A binder for this site on sophorolipid acetyltransferase, from Starmerella bombicola, has to cover nonpolar side chains on a helical surface while accommodating the asparagines and acidic residues around them. Burying the former is generally favorable, whereas burying a polar group is costly unless it finds a partner.

Target sequence: MVVNSSKDPQNKGMTPRKEIDQEMVSWAKKNLKNTPGNENYEKMVSGVPYNPYDPDLMFRALATSEKVREFNTIASESRTFESNHAAYIKKVEILKDTFGQTKDIVWLTAPFSVDFGFNISVGEHFYANFNVCFLDSAPIIFGDEVIVGPNTTFVTATHPISPEKRARRIVYALPIKVGNNVWIGANVTVLPGVTIGDGSTIAAGAVVREDVPPRTVVGGVPARILKHIPEEDPDEAEGEELEFLLPVEMNVNTANQKV

Starting nanobody: QVQLQESGGGLVQPGGSLRLSCIASGRTLDDFVMGWFRQVPGKERTFVSGIIWIDGETYYVNSVKGRFTISRDRAKNTVYLQMNSLKPEDTAVYYCAAVDMFTREGYWGQGTQVTVSS

Modelled complex:
Amino acid sequence: MVVNSSKDPQNKGMTPRKEIDQEMVSWAKKNLKNTPGNENYEKMVSGVPYNPYDPDLMFRALATSEKVREFNTIASESRTFESNHAAYIKKVEILKDTFGQTKDIVWLTAPFSVDFGFNISVGEHFYANFNVCFLDSAPIIFGDEVIVGPNTTFVTATHPISPEKRARRIVYALPIKVGNNVWIGANVTVLPGVTIGDGSTIAAGAVVREDVPPRTVVGGVPARILKHIPEEDPDEAEGEELEFLLPVEMNVNTANQKV
Amino acid sequence: QVQLQESGGGLVQPGGSLRLSCIASGRTLDDFVMGWFRQVPGKERTFVSGIIWIDGETYYVNSVKGRFTISRDRAKNTVYLQMNSLKPEDTAVYYCAAVDMFTREGYWGQGTQVTVSS
Repeated sequence: MVVNSSKDPQNKGMTPRKEIDQEMVSWAKKNLKNTPGNENYEKMVSGVPYNPYDPDLMFRALATSEKVREFNTIASESRTFESNHAAYIKKVEILKDTFGQTKDIVWLTAPFSVDFGFNISVGEHFYANFNVCFLDSAPIIFGDEVIVGPNTTFVTATHPISPEKRARRIVYALPIKVGNNVWIGANVTVLPGVTIGDGSTIAAGAVVREDVPPRTVVGGVPARILKHIPEEDPDEAEGEELEFLLPVEMNVNTANQKV
Repeated sequence: QVQLQESGGGLVQPGGSLRLSCIASGRTLDDFVMGWFRQVPGKERTFVSGIIWIDGETYYVNSVKGRFTISRDRAKNTVYLQMNSLKPEDTAVYYCAAVDMFTREGYWGQGTQVTVSS
């Protein structure tokens, strides 16, 4: 992963990129639905300064805000199984229509917020709790089996820290990538350009400004490595957990039954 | 509160031209992005062209580049879409739209039919 130059304290947030990232553009065109088909979008996903008032972007953002408002206000009309199931199906349909890419099983607990939606890609069994916010000016890409706690924000959009450069309206964005089997806790902020490796855990309240290696617990502000997660022997882990189920395992099993 | 009224639609032969107009009223447009969309029956509205009112920067979907030109007349609060080299595939209801850059409030016109056929 080659985003660490944007994470160098000397370069982070101060230098937008100058060249289109052809690999990211190709990936976005192949995998994401409902993206703009213009040059400004290519800048947007590449970390190159782009025009946030592009009419195609503005009208797509408006359309997305209407979908999100609908998702956030749907309620079961009669609290019967049939009415609850109908509300569930409608919400899932809105999520699949809103995100750029989904798999079969996707869920968020209302409410949620996005800028565009089309730059969000989730893998199989994506679950997010309430008040999750996606600032998806660049792609936010999740692997399979990701769990996100409430009140967590993914921020791809950024501005230069120099007030003189901000006066020139410089806006750019760096993608966020989250691997498979990642648990992101409550009230986490993930900053532009971060990659979170497979199997990692982000402790509640963390501000993640640097890449997280695989199988690593990070926490704090700014987040630091707290421990590494060793590979477990299946026989030992199975025996040791018989008395207690992890809340994450219970929630995942419940969500799987509702497909 | 913005009201949008389209005009200029009609029947034209392939290769012909039409000019659509969209008159806006209710507010000044300095904070707005203006756009044209089109809709074929049974399908969703799709973006055609847009203009940022304050500076006149224009945008086009690839299928109309070189054939369509969006413009504005600041004195008349009017946006135009000059459509040249029309093809049967351009047949649709064309909608004018506006969105406020600050509040994200959106407004739509009632639409004008464009039909390109022999």

All structures and binding effects described here are computed, not measured. Numbering runs sequentially along each chain, without an antibody scheme.

In the starting model, the nanobody's Val33, Phe47 and Tyr59 gather around target Pro55, while its Phe37, Ala97 and Val99 meet target Phe59. Its Ile52 and Met101 lie against target Tyr53. Each trial mutates the nanobody and is compared with the reference, the best design up to that point.

Trial 1 makes Arg104Ser and Gly106Ala in CDR3, and predicted binding is reduced. The arginine grazes target Met58, Ala61 and Leu62, whereas serine reaches only Leu62. Ala106 remains peripheral, although the nanobody's Trp108 gains contact with target Phe59. Shortening residue 104 may sacrifice useful coverage, but the two mutations cannot be judged separately.

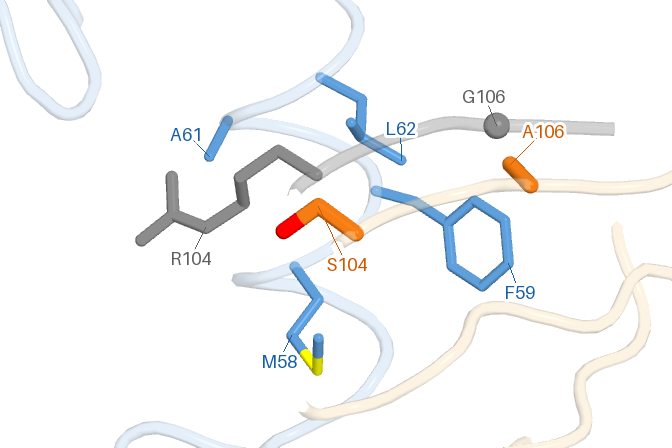
Arg104Ser and Gly106Ala near target Met58, Phe59, Ala61 and Leu62, with old side chains gray, new ones orange and target residues blue. The close-ups each come from a single predicted structure, whose polar contacts are dashed; the discussion ignores those that don't recur across predictions.

Trial 2 pairs Ala98Gly with Val99Leu, also in CDR3, and is predicted to bind better. Leucine keeps valine's contacts with target Met58 and Phe59 and extends to Leu62, while residue 98 still only brushes target Phe59. The nanobody's Val33 and Arg104 also settle against target Met58. Fuller coverage of this nonpolar patch is a plausible cause, though the glycine may contribute. Both mutations enter the reference.

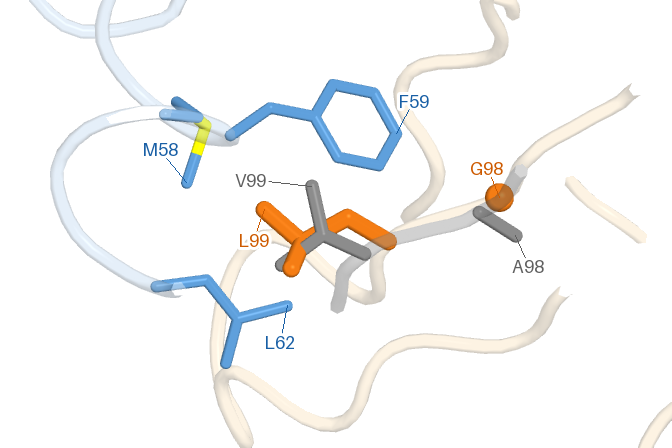
Val99Leu and Ala98Gly beside target Met58, Phe59 and Leu62.

Trial 3 combines Val33Leu in CDR1 with Phe102Gly in CDR3, giving a large predicted loss. No reliable bound structure emerges. In the reference, Val33 rests on target Pro55 and Met58, and Phe102 skims target Tyr53. Leucine may crowd the first site, or glycine may loosen the loop.

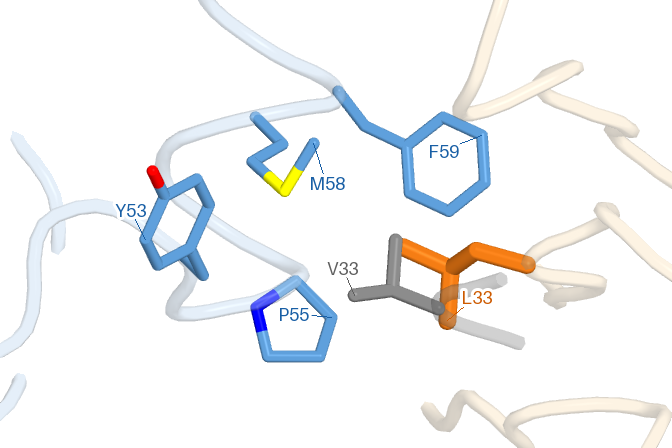
Val33Leu with target Tyr53, Pro55, Met58 and Phe59.

In trial 4, Val33Phe, Leu99Tyr and Thr103Ser come out far behind in the prediction. The binding mode is uncertain, so new contacts cannot be described. Thr103 has no consistent target partner, which directs suspicion toward the rings replacing the two aliphatic side chains that flank target Met58.

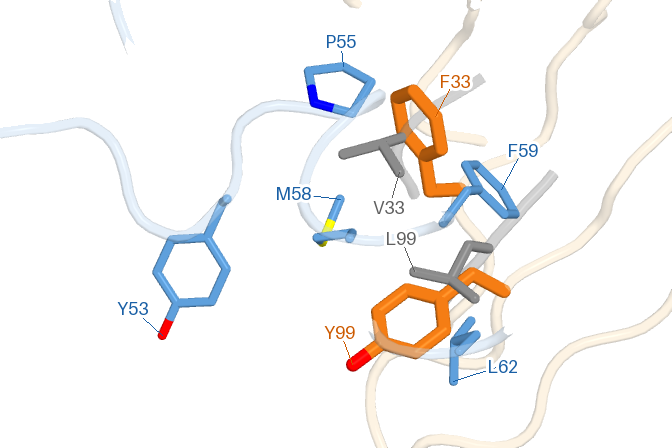
Leu99Tyr and Val33Phe among target Tyr53, Pro55, Met58, Phe59 and Leu62.

Trial 5, with Leu99Phe and Arg104Asn, underperforms badly in silico. Phenylalanine meets the same target residues as leucine: Met58, Phe59 and Leu62. Asparagine, however, gives up arginine's contact with target Met58, and the nanobody's Ile52 slips off target Pro55. Either the lost packing or an awkward fit of the rigid ring could be responsible.

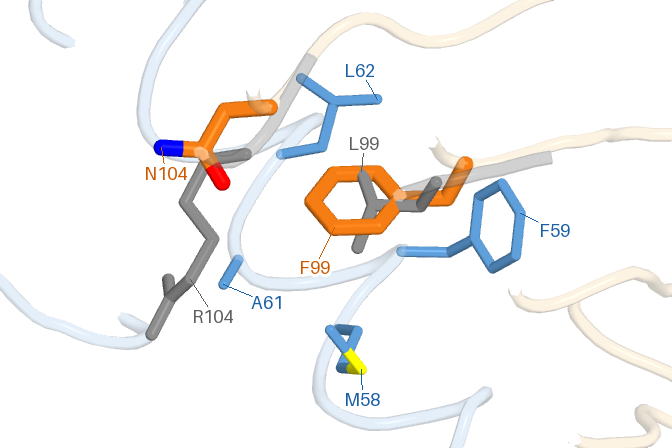
Leu99Phe and Arg104Asn beside target Met58, Phe59, Ala61 and Leu62.

Trial 6 introduces Val33Trp, Ala97Tyr and Arg104Trp, and predicted binding is sharply reduced. The complex cannot be modelled with confidence. All the replaced residues already lie against the target, Val33 on Pro55 and Met58, Ala97 on Phe59 and Arg104 on Met58, so the added bulk may have nowhere to go.

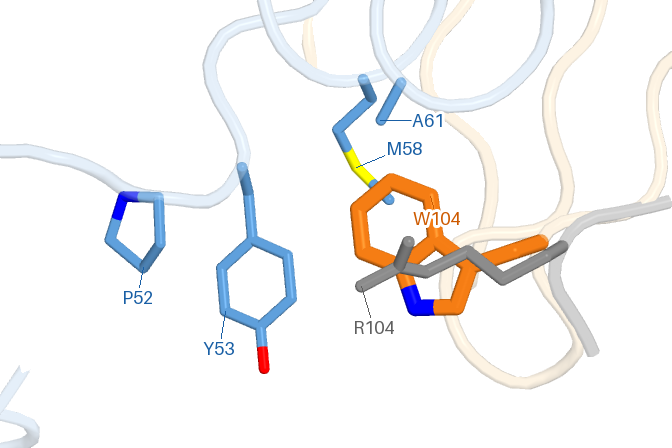
Arg104Trp laid onto the reference pose, near target Pro52, Tyr53, Met58 and Ala61.

Trial 7 makes Ile52Met alone, in CDR2, and is predicted to bind much worse. Isoleucine sits against target Tyr53 and Pro55, but methionine makes no persistent contact. The hydrogen bond from the nanobody's Glu57 to target Asn51 disappears too. Since both side chains are nonpolar and similar in size, shape seems to matter: branched isoleucine may hold a position that flexible methionine does not.

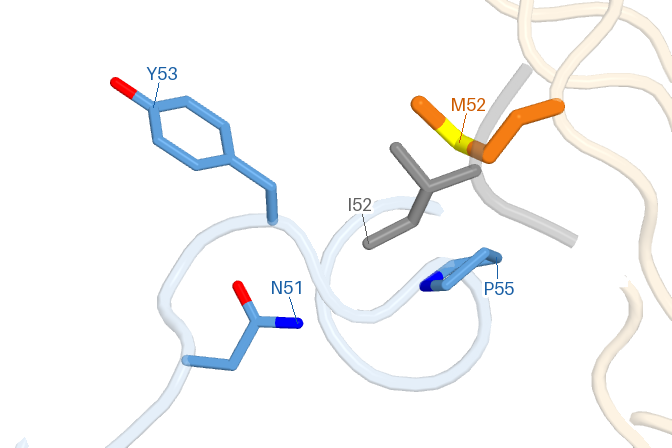
Ile52Met beside target Asn51, Tyr53 and Pro55.

Trial 8 couples Tyr59His in CDR2 with Gly98Leu, and the result is a predicted loss. Histidine stays against target Asp54 and Pro55 but lacks tyrosine's hydrogen bond to Asn51. Leu98, like glycine, hardly reaches target Phe59. The smaller, polar ring may cover its site less well, though an effect of leucine on the loop cannot be excluded.

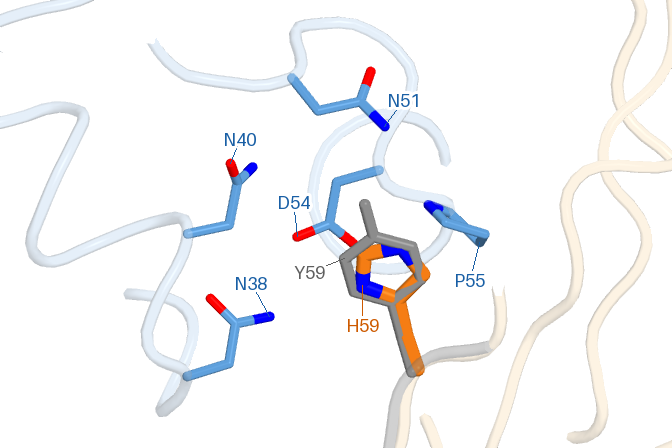
Tyr59His with target Asn38, Asn40, Asn51, Asp54 and Pro55.

With Gly50Glu, Ile51Glu and Phe102Tyr, trial 9 falls far behind in the prediction. No dependable pose is found. Gly50 and Ile51 of CDR2 lie at the edge of target Pro55, which is flanked by Asp54 and Asp56, so glutamates could bring both crowding and charge repulsion. The share of Phe102Tyr, near target Tyr53, is unknown.

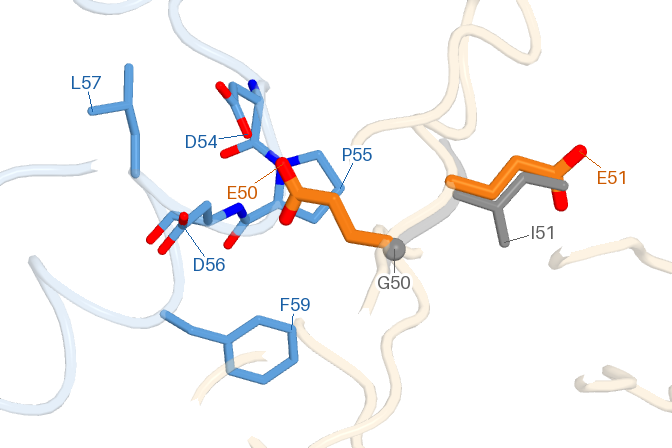
Gly50Glu and Ile51Glu laid onto the reference pose, near target Asp54, Pro55, Asp56, Leu57 and Phe59.

Trial 10 makes Met34Val, Tyr59Phe and Gly106Gln, and predicted binding is improved. The nanobody's new Phe59 trades the hydrogen bond to target Asn51 for packing against it and still covers Asp54 and Pro55, so the hydroxyl appears dispensable. Gln106 lies against target Leu62, which glycine only grazes, while Val34 in CDR1 stays marginal.

The framework also engages: Val61 meets target Gly37, Asn62 forms a backbone hydrogen bond with that glycine, and Lys65 forms a salt bridge with target Glu39. These additions may outweigh the packing lost between Ile52 and target Pro55 and between Arg104 and target Met58. No one mutation can be credited, and all three are carried forward.

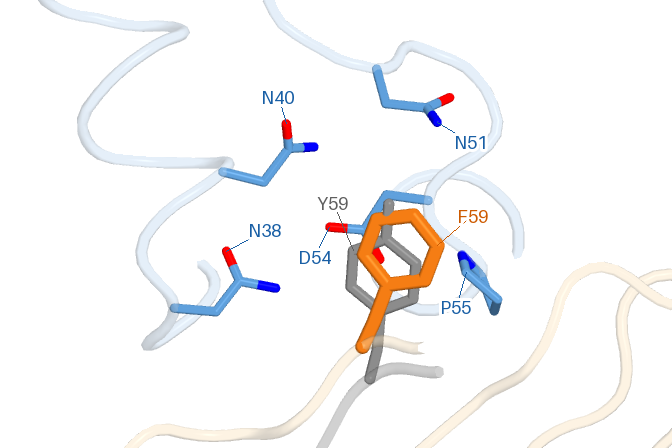
Tyr59Phe with target Asn38, Asn40, Asn51, Asp54 and Pro55.

Trial 11 tests Val33Trp by itself, and predicted binding drops steeply. Valine's fit against target Pro55 and Met58 gives way to an unresolved binding mode. Tryptophan alone is thus enough to disrupt the model. Together with the leucine and phenylalanine variants, this suggests little spare room at position 33.

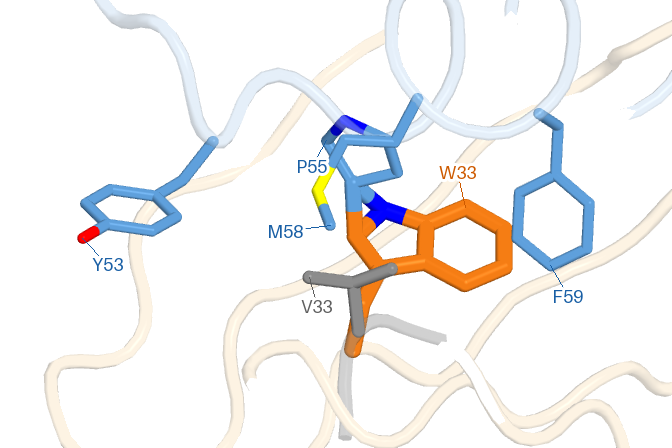
Val33Trp among target Tyr53, Pro55, Met58 and Phe59.

Trial 12 brings together Gly50Leu, Phe59Tyr and Leu99Ile, for a large predicted loss. The model yields no trustworthy placement. Tyrosine at 59 is compatible with earlier poses, making the other mutations likelier causes. Leucine may not fit where Gly50 approaches target Pro55, and isoleucine may sit differently on target Met58 and Phe59.

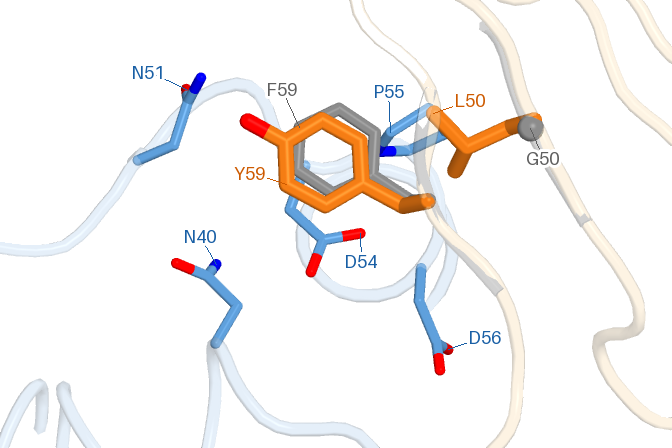
Phe59Tyr and Gly50Leu laid onto the reference pose, near target Asn40, Asn51, Asp54, Pro55 and Asp56.

Trial 13, comprising Gly98Asp, Leu99Tyr and Arg104Tyr, underperforms in silico. Tyr99 retains target Met58 and Phe59 and adds Leu62, which leucine no longer packs against in this reference. Asp98 and Tyr104 make only glancing contact, with target Phe59 and Leu62 respectively. The contacts do not explain the loss, although an unpaired charge at 98 could be costly.

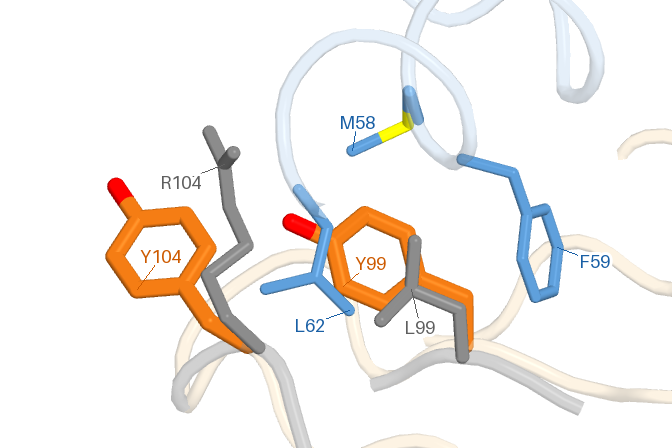
Leu99Tyr and Arg104Tyr beside target Met58, Phe59 and Leu62.

Trial 14 makes Ile51Val and Arg104His, and predicted binding is essentially unchanged. Residue 51 remains at the fringe of target Pro55. Histidine packs against target Leu62 where arginine only skims it, Leu99 regains that same partner, and Gln106 reaches target Phe59. Added contacts evidently need not bring a predicted gain, and the reference stays as it is.

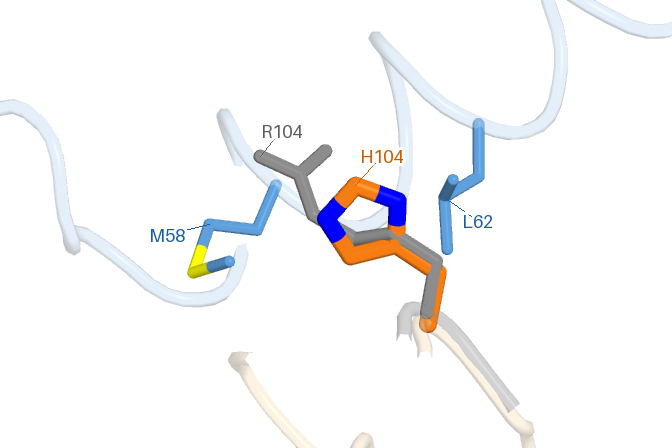
Arg104His near target Met58 and Leu62.

Trial 15 makes Gly98Val, which comes out ahead in the prediction. Valine, like glycine, scarcely meets target Phe59, and the nanobody's Val61 loses its contact with target Gly37, so direct contacts offer no explanation. A β-branched residue may steady the base of CDR3 in a way that glycine, leucine and aspartate do not. The mutation joins the reference.

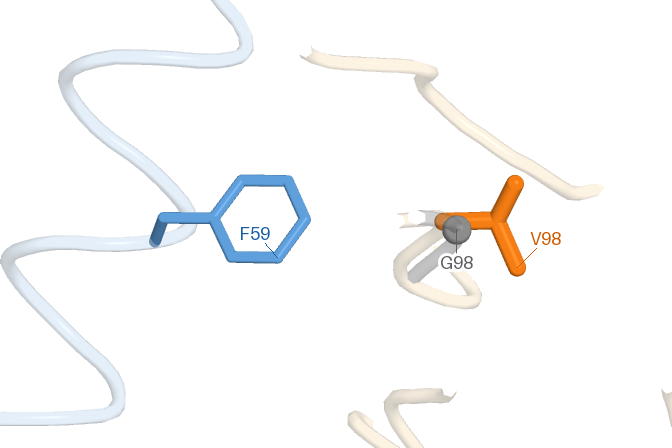
Gly98Val near target Phe59.

In trial 16, the nanobody mutation Phe59Ile is predicted to bind far worse. The ring spans target Asn40, Asn51, Asp54 and Pro55. Isoleucine keeps Asp54 and Pro55 and picks up Asn38, but loses Asn40 and Asn51, and renewed contact between Ile52 and target Pro55 does not compensate. A broad, flat ring apparently suits this polar rim better than a branched chain.

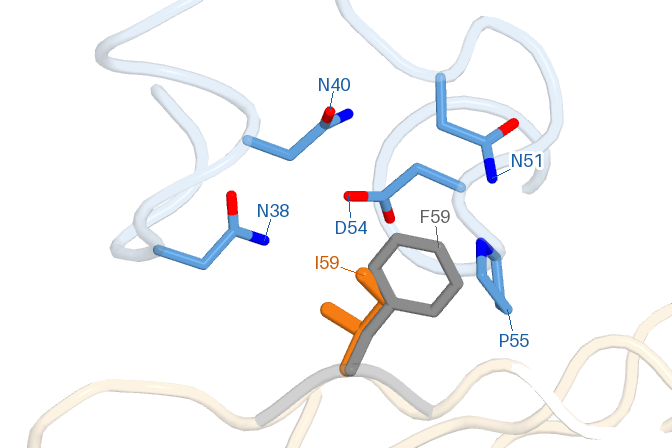
The nanobody's Phe59Ile with target Asn38, Asn40, Asn51, Asp54 and Pro55.

The best design is that of trial 15, which carries Met34Val, Tyr59Phe, Ala98Val, Val99Leu and Gly106Gln relative to the start. Its predicted binding is greatly improved, and its interface is modelled with confidence.

Final nanobody: QVQLQESGGGLVQPGGSLRLSCIASGRTLDDFVVGWFRQVPGKERTFVSGIIWIDGETFYVNSVKGRFTISRDRAKNTVYLQMNSLKPEDTAVYYCAVLDMFTREQYWGQGTQVTVSS

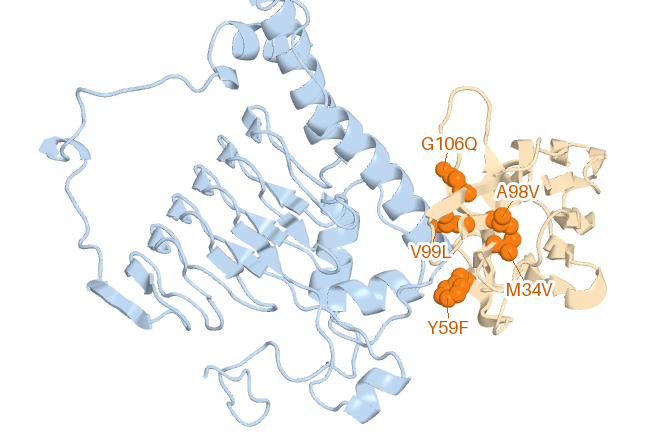
The final complex, with the target pale blue, the nanobody pale orange and side chains that differ from the start as orange spheres.

The predictions favor a closely fitted nonpolar surface over target Tyr53, Pro55, Met58 and Phe59. On the nanobody, this means compact valine at 33, branched isoleucine at 52 and a six-membered aromatic ring at 59, with phenylalanine in the best design. Leu99 covers target Met58 and Phe59, supported by Phe37, Phe47, Ala97, Met101 and Trp108, while Val98 seems to help indirectly. Around this core, the nanobody's Glu57 hydrogen-bonds to target Asn51, Asn62 to target Gly37, Lys65 pairs with target Glu39, and Gln106 rests on target Leu62.

The clearest changes to avoid, each a large predicted loss on its own, are tryptophan at nanobody position 33, methionine at 52 and isoleucine at 59. On the weaker evidence of combined mutations, the predictions also disfavor other enlargements at 33, rings at 97 or 99, bulk at 50, and acidic side chains at 50, 51 or 98.